Client: What surface of the target does this minibinder cover?

Consultant: A largely hydrophobic N-terminal helix and the neighboring strands and loops of mosquito SPRY domain-containing protein 7, isoform X1. All structures and outcomes here are model predictions, untested by experiment.

Client: Here is the target: MLYRFFLFILQMQVYRRSLGYRRHYEYNNSELNAELTKRHEVVVIKSGQRACGSGGVIANTALLQSKSYFEVKLQQGGQWSVGLATLQADLNQSKGGFDKESWCLTSDHVVYHNAKPLHKLESKATEECDSKVDPAGFPKLETAVNSLFVNDTGLPQEGDTIGVAYDHVELNFYLNGVNLNVPVLSVRGTVFPCIFVDDGAILDIVLNNFQFSPPPGFERILIEQSLL

And the starting binder, our first parent: MPDITIKDLYDQLKELAKEFIEELRNSKKYGKKDKEMIRTVKRQMKVIEKNFDSDDEDVLKLIMYLAEKIYRYLKENS

Predicted complex (target, then binder):
């Protein structure tokens, strides 16, 4: 068995060389960078936009501007973390926010820093929808449909988009454009967007052309490119 | 000459991974660590399949990742 996998890996390396003139060019400072992570456990694909495998990865660009916003698409569920990290964060972990160098919202619906829960997301308290019928006496069709076919929990799930906003005072998380009300005040140092994946999770970083409007005054992470 | 496609390489990986899983399950030392590895292999095969319409270099990275993970497991546990 061991020798057969060795031969298969050699065949794959030969095949890779037959493709060998075509590497994705590295986007300078706006996308996940596997070289900075130096991890064999995380695979970055789609020109630095998608993280797979197991472990952590950071983007190239520090959040230096006054108000920064980016998104992460939960393409496939599993174990994941989304947030901010310094260059000193331990990316060999399966969870972010489990050292003093990262602050992450995780797939267990908790915001962590230094392995301590800072906030727990609660299911959206449905204020009693006392009016399942509008004032005109008609049933509220949207309420009935939503109860059957949509996730209305306010908890991040597969297919959702997490927004991340940072202004050097607080880090905030958004779910599909709605503030989760879990501010993090403990962010320190020079921080970068970060993603952790495990258990089959597939996460995409979205650094421009957002699915949701950024909060007022927040902008995409600014990238300077040489025009050479 | 007929070229090997990325699908052909993935089909070879699937067959090798199936045999690997069968050998673990039939091992006298079959245990919890082997069960976790089988789950990992199956999850990563689903990840490859979800990304199969990606660029060949990307799909190749995912195939290589899984093959190397199995190779290390065999080397460390044989």
């Amino acid at each position: 068995m061991l020798y057969r996998f060795f031969l298969f890996i050699l065949q794959m390396q030969v095949y890779r060389r037959s493709l060998g003139y075509r590497r994705h060019y590295e986007y300078n400072n706006s996308e996940l960078n596997a070289e900075l992570t130096k991890r064999h456990e995380v695979v970055v694909i789609k020109s630095g936009q998608r993280a797979c495998g197991s472990g952590g990865v950071i983007a190239n660009t520090a959040l230096l501007q006054s108000k920064s916003y980016f998104e992460v698409k939960l393409q496939q569920g599993g174990q994941w973390s989304v947030g901010l990290a310094t260059l000193q964060a331990d990316l060999n972990q399966s969870k972010g926010g489990f050292d003093k160098e990262s602050w992450c919202l995780t797939s267990d619906h908790v915001v962590y820093h230094n392995a301590k829960p800072l906030h727990k997301l609660e299911s959206k308290a449905t204020e009693e929808c006392d009016s399942k019928v509008d004032p005109a006496g008609f049933p509220k069709l949207e309420t009935a449909v939503n109860s059957l076919f949509v996730n209305d929990t306010g908890l991040p799930q597969e297919g959702d988009t997490i927004g991340v906003a940072y202004d050097h005072v607080e880090l905030n998380f958004y779910l599909n454009g709605v503030n989760l009300n879990v501010p993090v005040l403990s962010v320190r140092g020079t921080v970068f967007p970060c993603i952790f994946v495990d258990d089959g999770a597939i996460l995409d970083i979205v650094l421009n052309n957002f699915q949701f409007s950024p909060p007022p005054g927040f902008e995409r992470i600014l990238i300077e490119q040489s025009l050479l | 000459m007929p070229d090997i496609t990325i699908k052909d390489l993935y089909d070879q990986l699937k067959e090798l991974a199936k045999e690997f899983i069968e050998e673990l399950r039939n091992s006298k030392k079959y245990g919890k660590k082997d069960k976790e590895m089988i789950r990992t292999v199956k999850r990563q095969m689903k990840v490859i399949e979800k990304n199969f319409d990606s660029d060949d270099e990307d799909v190749l990275k995912l195939i290589m990742y899984l093959a190397e993970k199995i190779y290390r497991y065999l080397k460390e546990n044989s």

What about F20L with Y71G? Binder Phe20 grazes target Met1 and Phe5, while Tyr71 lies against target Leu2, Phe5, Phe6 and Ile9.

Consultant: The pair is predicted to be neutral, so the parent stays. Neither new residue keeps steady contact, suggesting that Tyr71's extensive packing is dispensable.

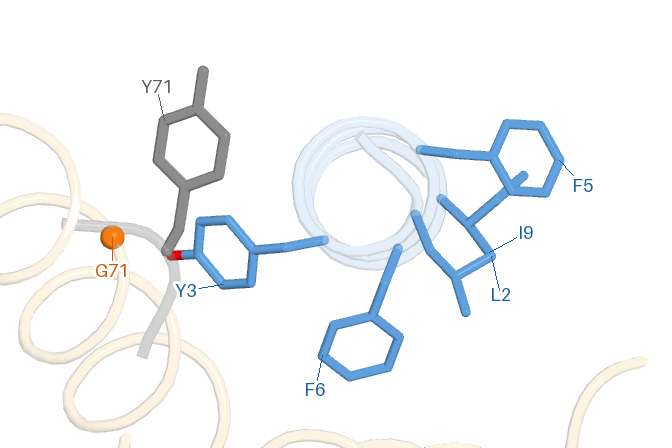
Y71G by target Leu2, Phe5, Phe6 and Ile9, with the old side chain gray, the new orange and target residues blue. Here and below, any dashes link polar atoms that lie close in one sampled model; a bond that most other predictions lack is treated as absent in the text.

Client: Q44S with D58V? Gln44 skims target Gly53 and Gly200; Asp58 touches target Ile45 and hydrogen-bonds to Lys46's backbone.

Consultant: Predicted affinity falls sharply, and no reliable complex emerges. Valine's side chain cannot make that hydrogen bond, a possible cause.

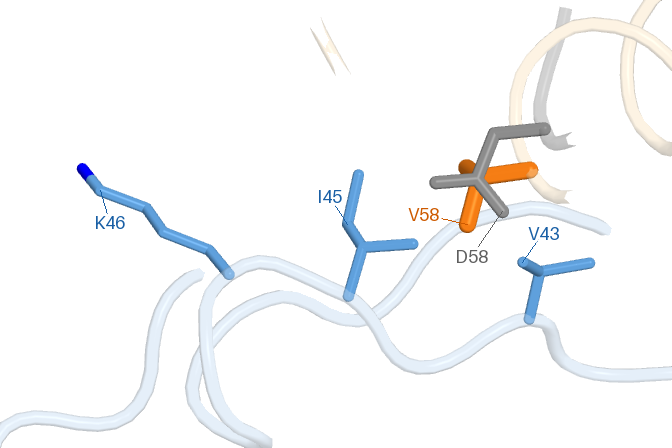
D58V near target Val43, Ile45 and Lys46.

Client: L13V with K50E? Leu13 contacts target Phe8; Lys50 meets target Ile202 and bonds to Gln75's backbone.

Consultant: This variant is a much poorer predicted binder, with no trustworthy placement. Glutamate cannot donate lysine's hydrogen bond, though either mutation could be responsible.

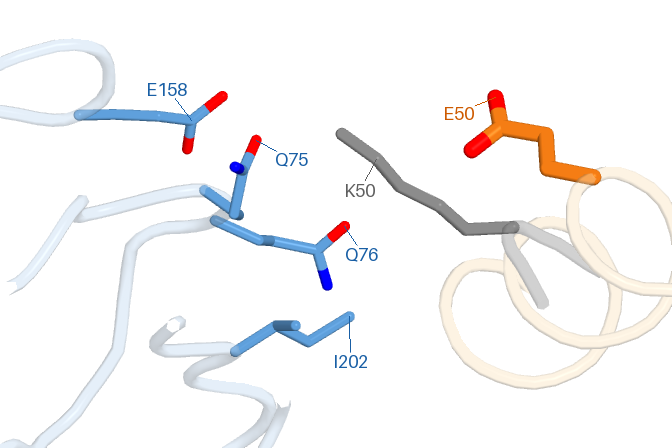
K50E near target Gln75, Gln76 and Ile202.

Client: Q12K with K50Y? Gln12 rests on target Phe8, and Lys50 again starts with the contacts just described.

Consultant: Predicted affinity increases, and this becomes the parent. Lys12 retains target Phe8 and hydrogen-bonds to Gln11. Tyr50 keeps lysine's contacts, adding packing and further hydrogen bonding with target Gln75. A ring bearing a donor plausibly suits this partly polar patch, but both mutations may contribute.

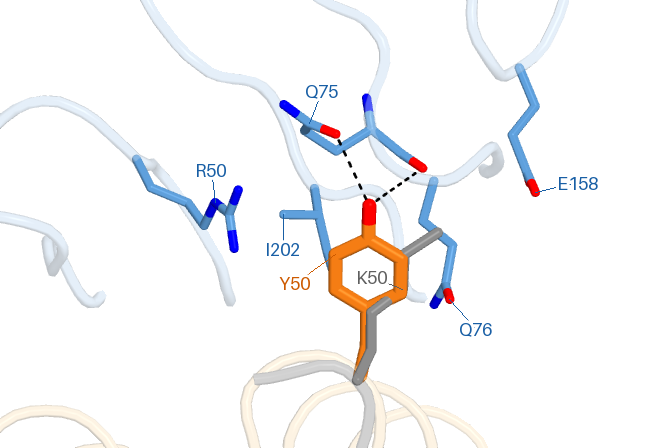
K50Y near target Gln75, Gln76 and Ile202.

Client: R43A with K69M? Arg43 forms a salt bridge with target Asp199, and Lys69 with target Glu41.

Consultant: They are predicted to be tolerated, without displacing the parent. Both bridges go, but Ala43 still touches target Asp199, and binder Arg39 now pairs with that aspartate, perhaps compensating.

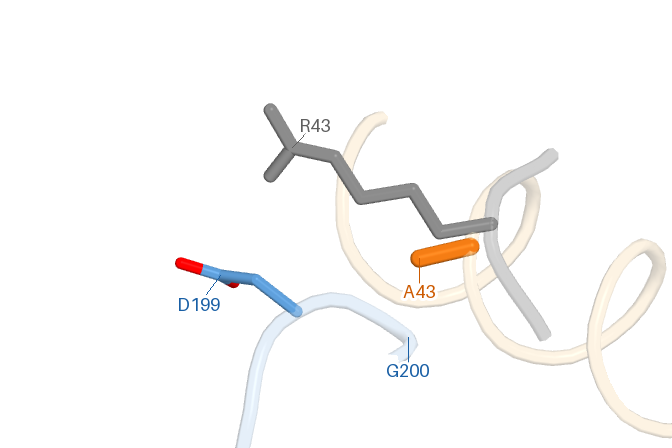
R43A beside target Asp199 and Gly200.

Client: V47N with N51F? Val47 sits on target Cys52, Gly200 and Ile202; Asn51 touches target Ile45 and hydrogen-bonds to Arg50.

Consultant: These are predicted to be severely damaging, leaving the docking uncertain. Asparagine may be too polar for valine's hydrophobic site, while phenylalanine adds bulk and cannot keep the hydrogen bond.

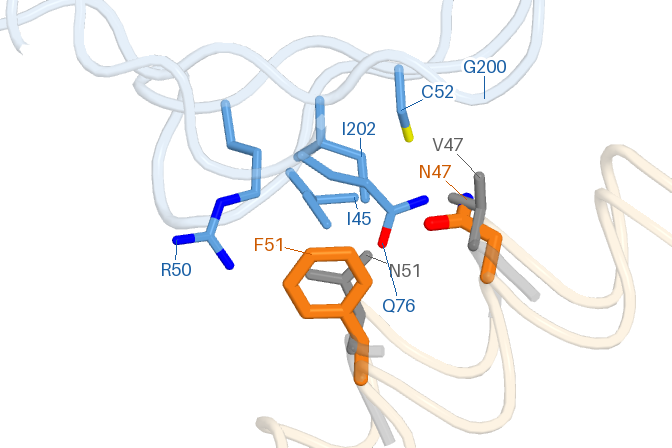
V47N and N51F near target Ile45, Arg50, Cys52 and Ile202.

Client: D55E with D58M? Asp55 has no persistent target contact; Asp58 holds target Ile45 and the Lys46 backbone.

Consultant: Predicted affinity decreases steeply, with no dependable binding mode. Since D55E is conservative, suspicion falls on losing Asp58.

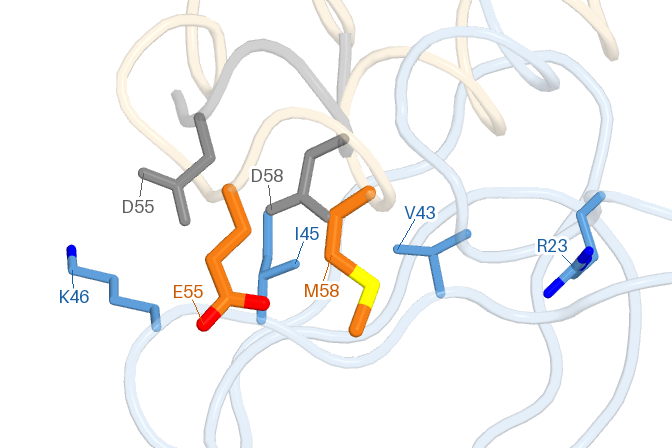
D55E and D58M near target Arg23, Ile45 and Lys46.

Client: E19G with E23I? Glu19 makes a salt bridge to target Arg4, and Glu23 brushes target Met1.

Consultant: Predicted affinity hardly moves, so neither is kept. Gly19 loses the bridge, while Ile23 settles against target Met1. The bridge may matter little, or the packing may offset its loss.

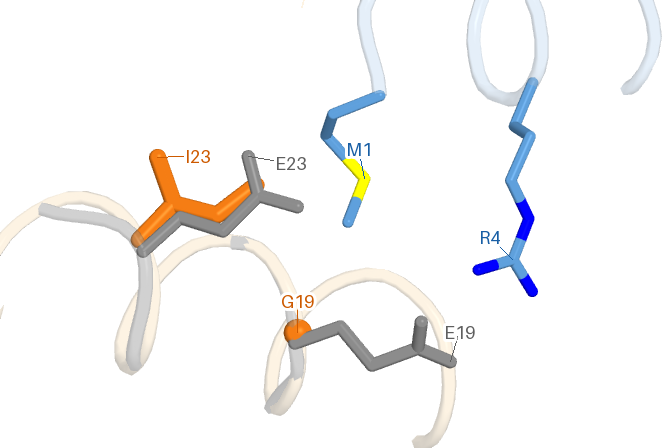
E19G and E23I near target Met1 and Arg4.

Client: E57T with L74F? Glu57 lightly touches target Leu19 and Arg23; Leu74 covers target Met1, Leu2 and Phe5.

Consultant: The predicted effect is neutral, and the parent stands. Thr57 just reaches target Leu19; Phe74 keeps Met1 and Leu2 but loses Phe5. Extra bulk apparently adds little here.

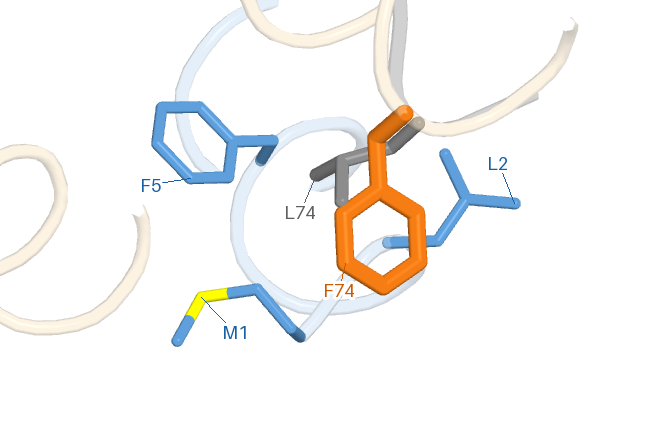
L74F by target Met1, Leu2 and Phe5.

Client: M64F with Y71L? Met64 contacts target Met12 and Arg16, and Tyr71 spans target Leu2, Phe5, Phe6 and Ile9.

Consultant: That gives a poorer predicted binder. Phe64 adds target Ile9, while Leu71 keeps only Leu2 and Ile9. Glycine is tolerated at 71 in the earlier variant, so the rigid ring at 64 is the likelier problem.

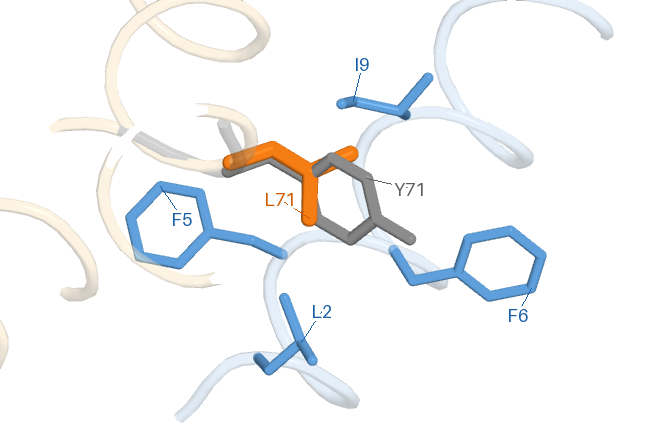
Y71L by target Leu2, Phe5, Phe6 and Ile9.

Client: L16S with D56L? Leu16 nestles against target Arg4, Phe5 and Phe8; Asp56 touches target Leu19 and hydrogen-bonds to Tyr15.

Consultant: The combination is predicted to be deleterious. Ser16 retains only target Phe5, and Leu56 only target Leu19. Reduced hydrophobic cover or the missing hydrogen bond could explain it.

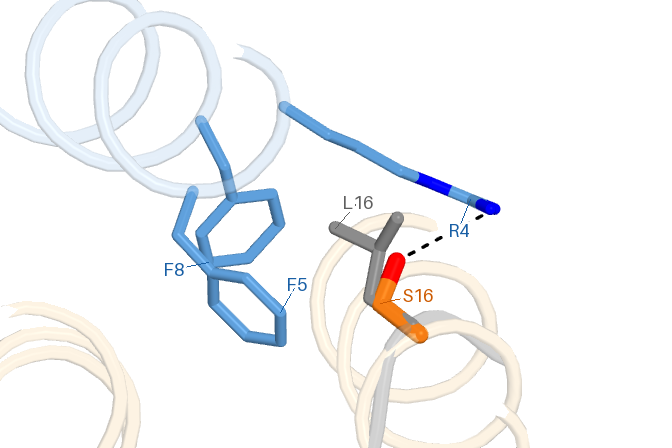
L16S by target Arg4, Phe5 and Phe8.

Client: D58I with Y65R? Asp58 bonds to target Lys46's backbone; Tyr65 bonds to target Glu41's backbone and lies against Glu41, Val43 and Gly53.

Consultant: Predicted affinity drops drastically, and no convincing complex forms. Both mutations replace side chains that grip the target backbone, so either may be at fault.

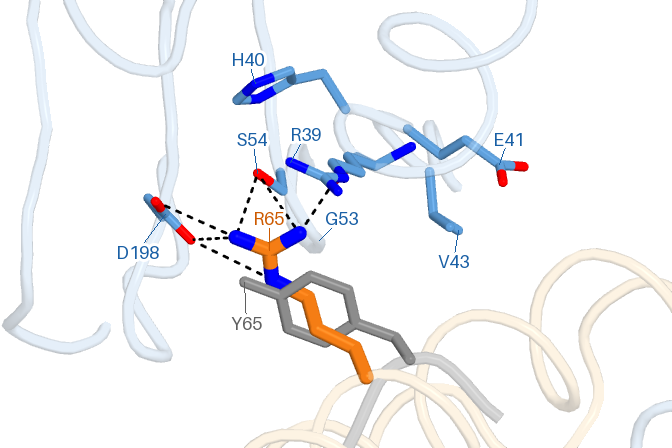
Y65R near target Glu41, Val43 and Gly53.

Client: L13A with I63V? Both original residues touch target Phe8, and Ile63 also reaches target Met12.

Consultant: Trimming them is predicted to be tolerated, though the parent remains. Ala13 still meets target Phe8, and Val63 keeps Met12. This tolerance at 13 hints that K50E drives the earlier loss with L13V.

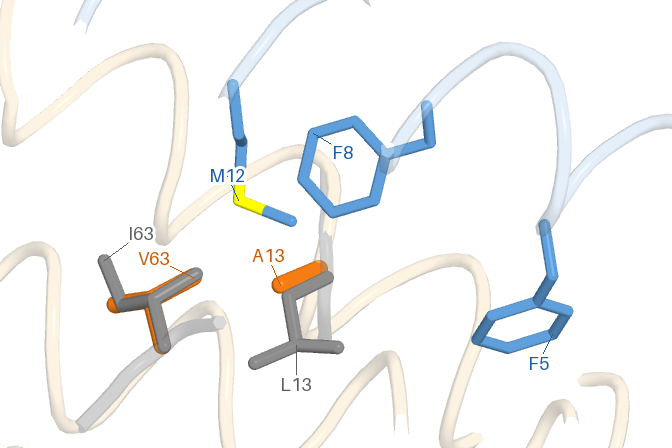
L13A and I63V by target Phe5, Phe8 and Met12.

Client: K61Y with Y65F? Lys61 skims target Val43, Val44 and Ile45; Tyr65 has its bond to target Glu41's backbone.

Consultant: The result is a far poorer predicted binder. Tyr61 leans on target Val43 and Ile45, while Phe65 contacts His40 and Val43 without the hydrogen bond. The missing hydroxyl may matter, as may bulk at 61.

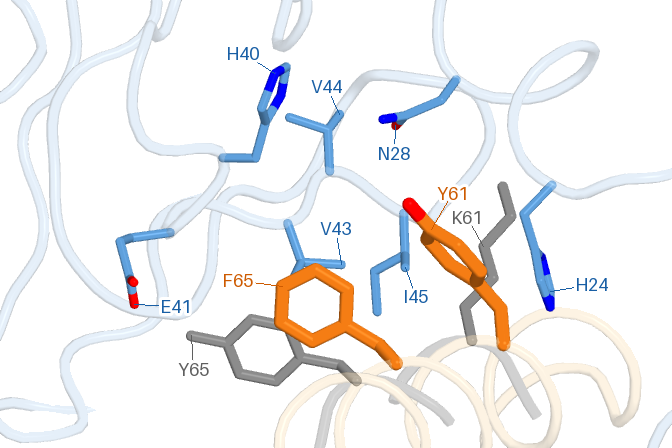
K61Y and Y65F near target His40, Glu41, Val43 and Ile45.

Client: D58M with I63G? Asp58 engages target Ile45 and Lys46; Ile63 sits against target Phe8 and Met12.

Consultant: Predicted affinity falls heavily, with no credible arrangement. Again Asp58's hydrogen bond is unavailable, and glycine may also loosen the binder's helix.

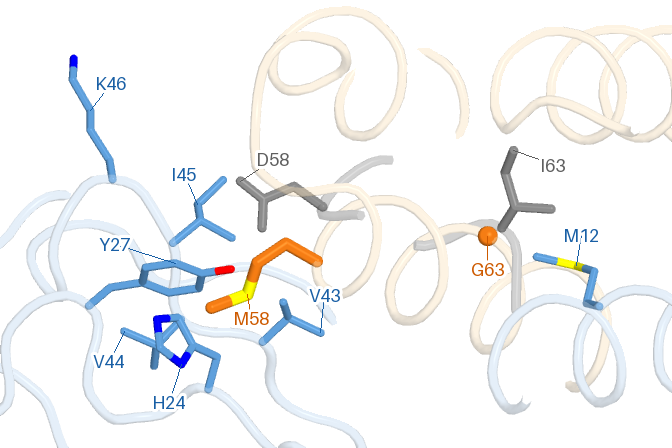
D58M and I63G near target Met12, Ile45 and Lys46.

Client: R43K with S54L? Arg43 pairs with target Asp199, and the binder's loop residue Ser54 hydrogen-bonds to target Lys46.

Consultant: These are predicted to be beneficial, and both are kept. Lys43 touches target Asp199, while binder Arg39 takes over the salt bridge. Leu54 packs against target Ile45 and Lys46. The same bridge swap appears in the neutral R43A variant, so the leucine's hydrophobic contact is the likelier source.

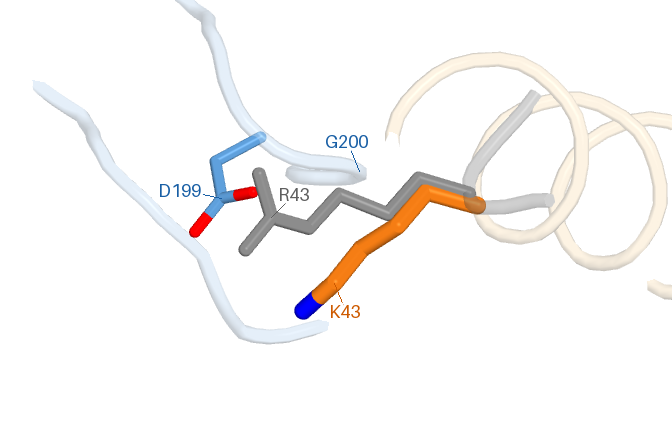
R43K beside target Asp199 and Gly200.

Client: Which design comes out best?

Consultant: The one carrying Q12K, R43K, K50Y and S54L, a much better predicted binder than the start, with a confidently modelled interface: MPDITIKDLYDKLKELAKEFIEELRNSKKYGKKDKEMIRTVKKQMKVIEYNFDLDDEDVLKLIMYLAEKIYRYLKENS

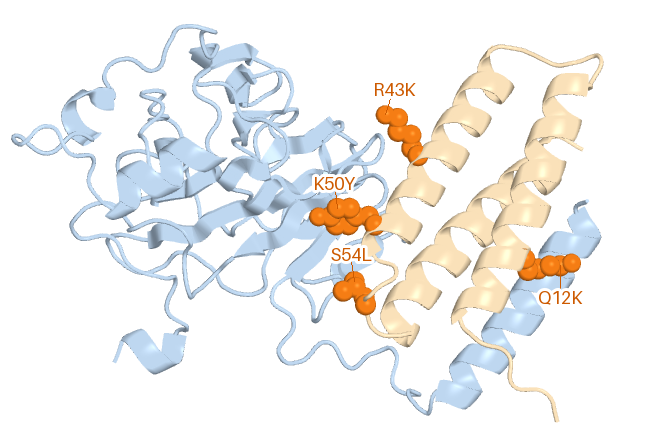
The final complex, target pale blue and binder pale orange, with changed side chains as orange spheres.

Client: So what does this target want?

Consultant: The predictions favor hydrophobic cover combined with well-placed hydrogen bonds, although paired mutations leave individual credit uncertain. On the target's helix, they favor binder Leu16 against Phe5 and Phe8, and flexible Met64 against Met12. Around the strands, they favor nonpolar Val47 on target Cys52 and Ile202, Leu54 on target Ile45, and Tyr50's ring and donor by target Gln75.

They also favor keeping binder Asp58 and Tyr65, which bond to the backbone of target Lys46 and Glu41, and probably Asn51 and Asp56, which bond to target Arg50 and Tyr15. Binder positions 13, 71 and 74 and the salt bridges from 19, 43 and 69 look more forgiving. The models argue most strongly against hydrophobic replacements for Asp58, and also against an acid at 50, a polar residue at 47, and new aromatic bulk at 51, 61 or 64.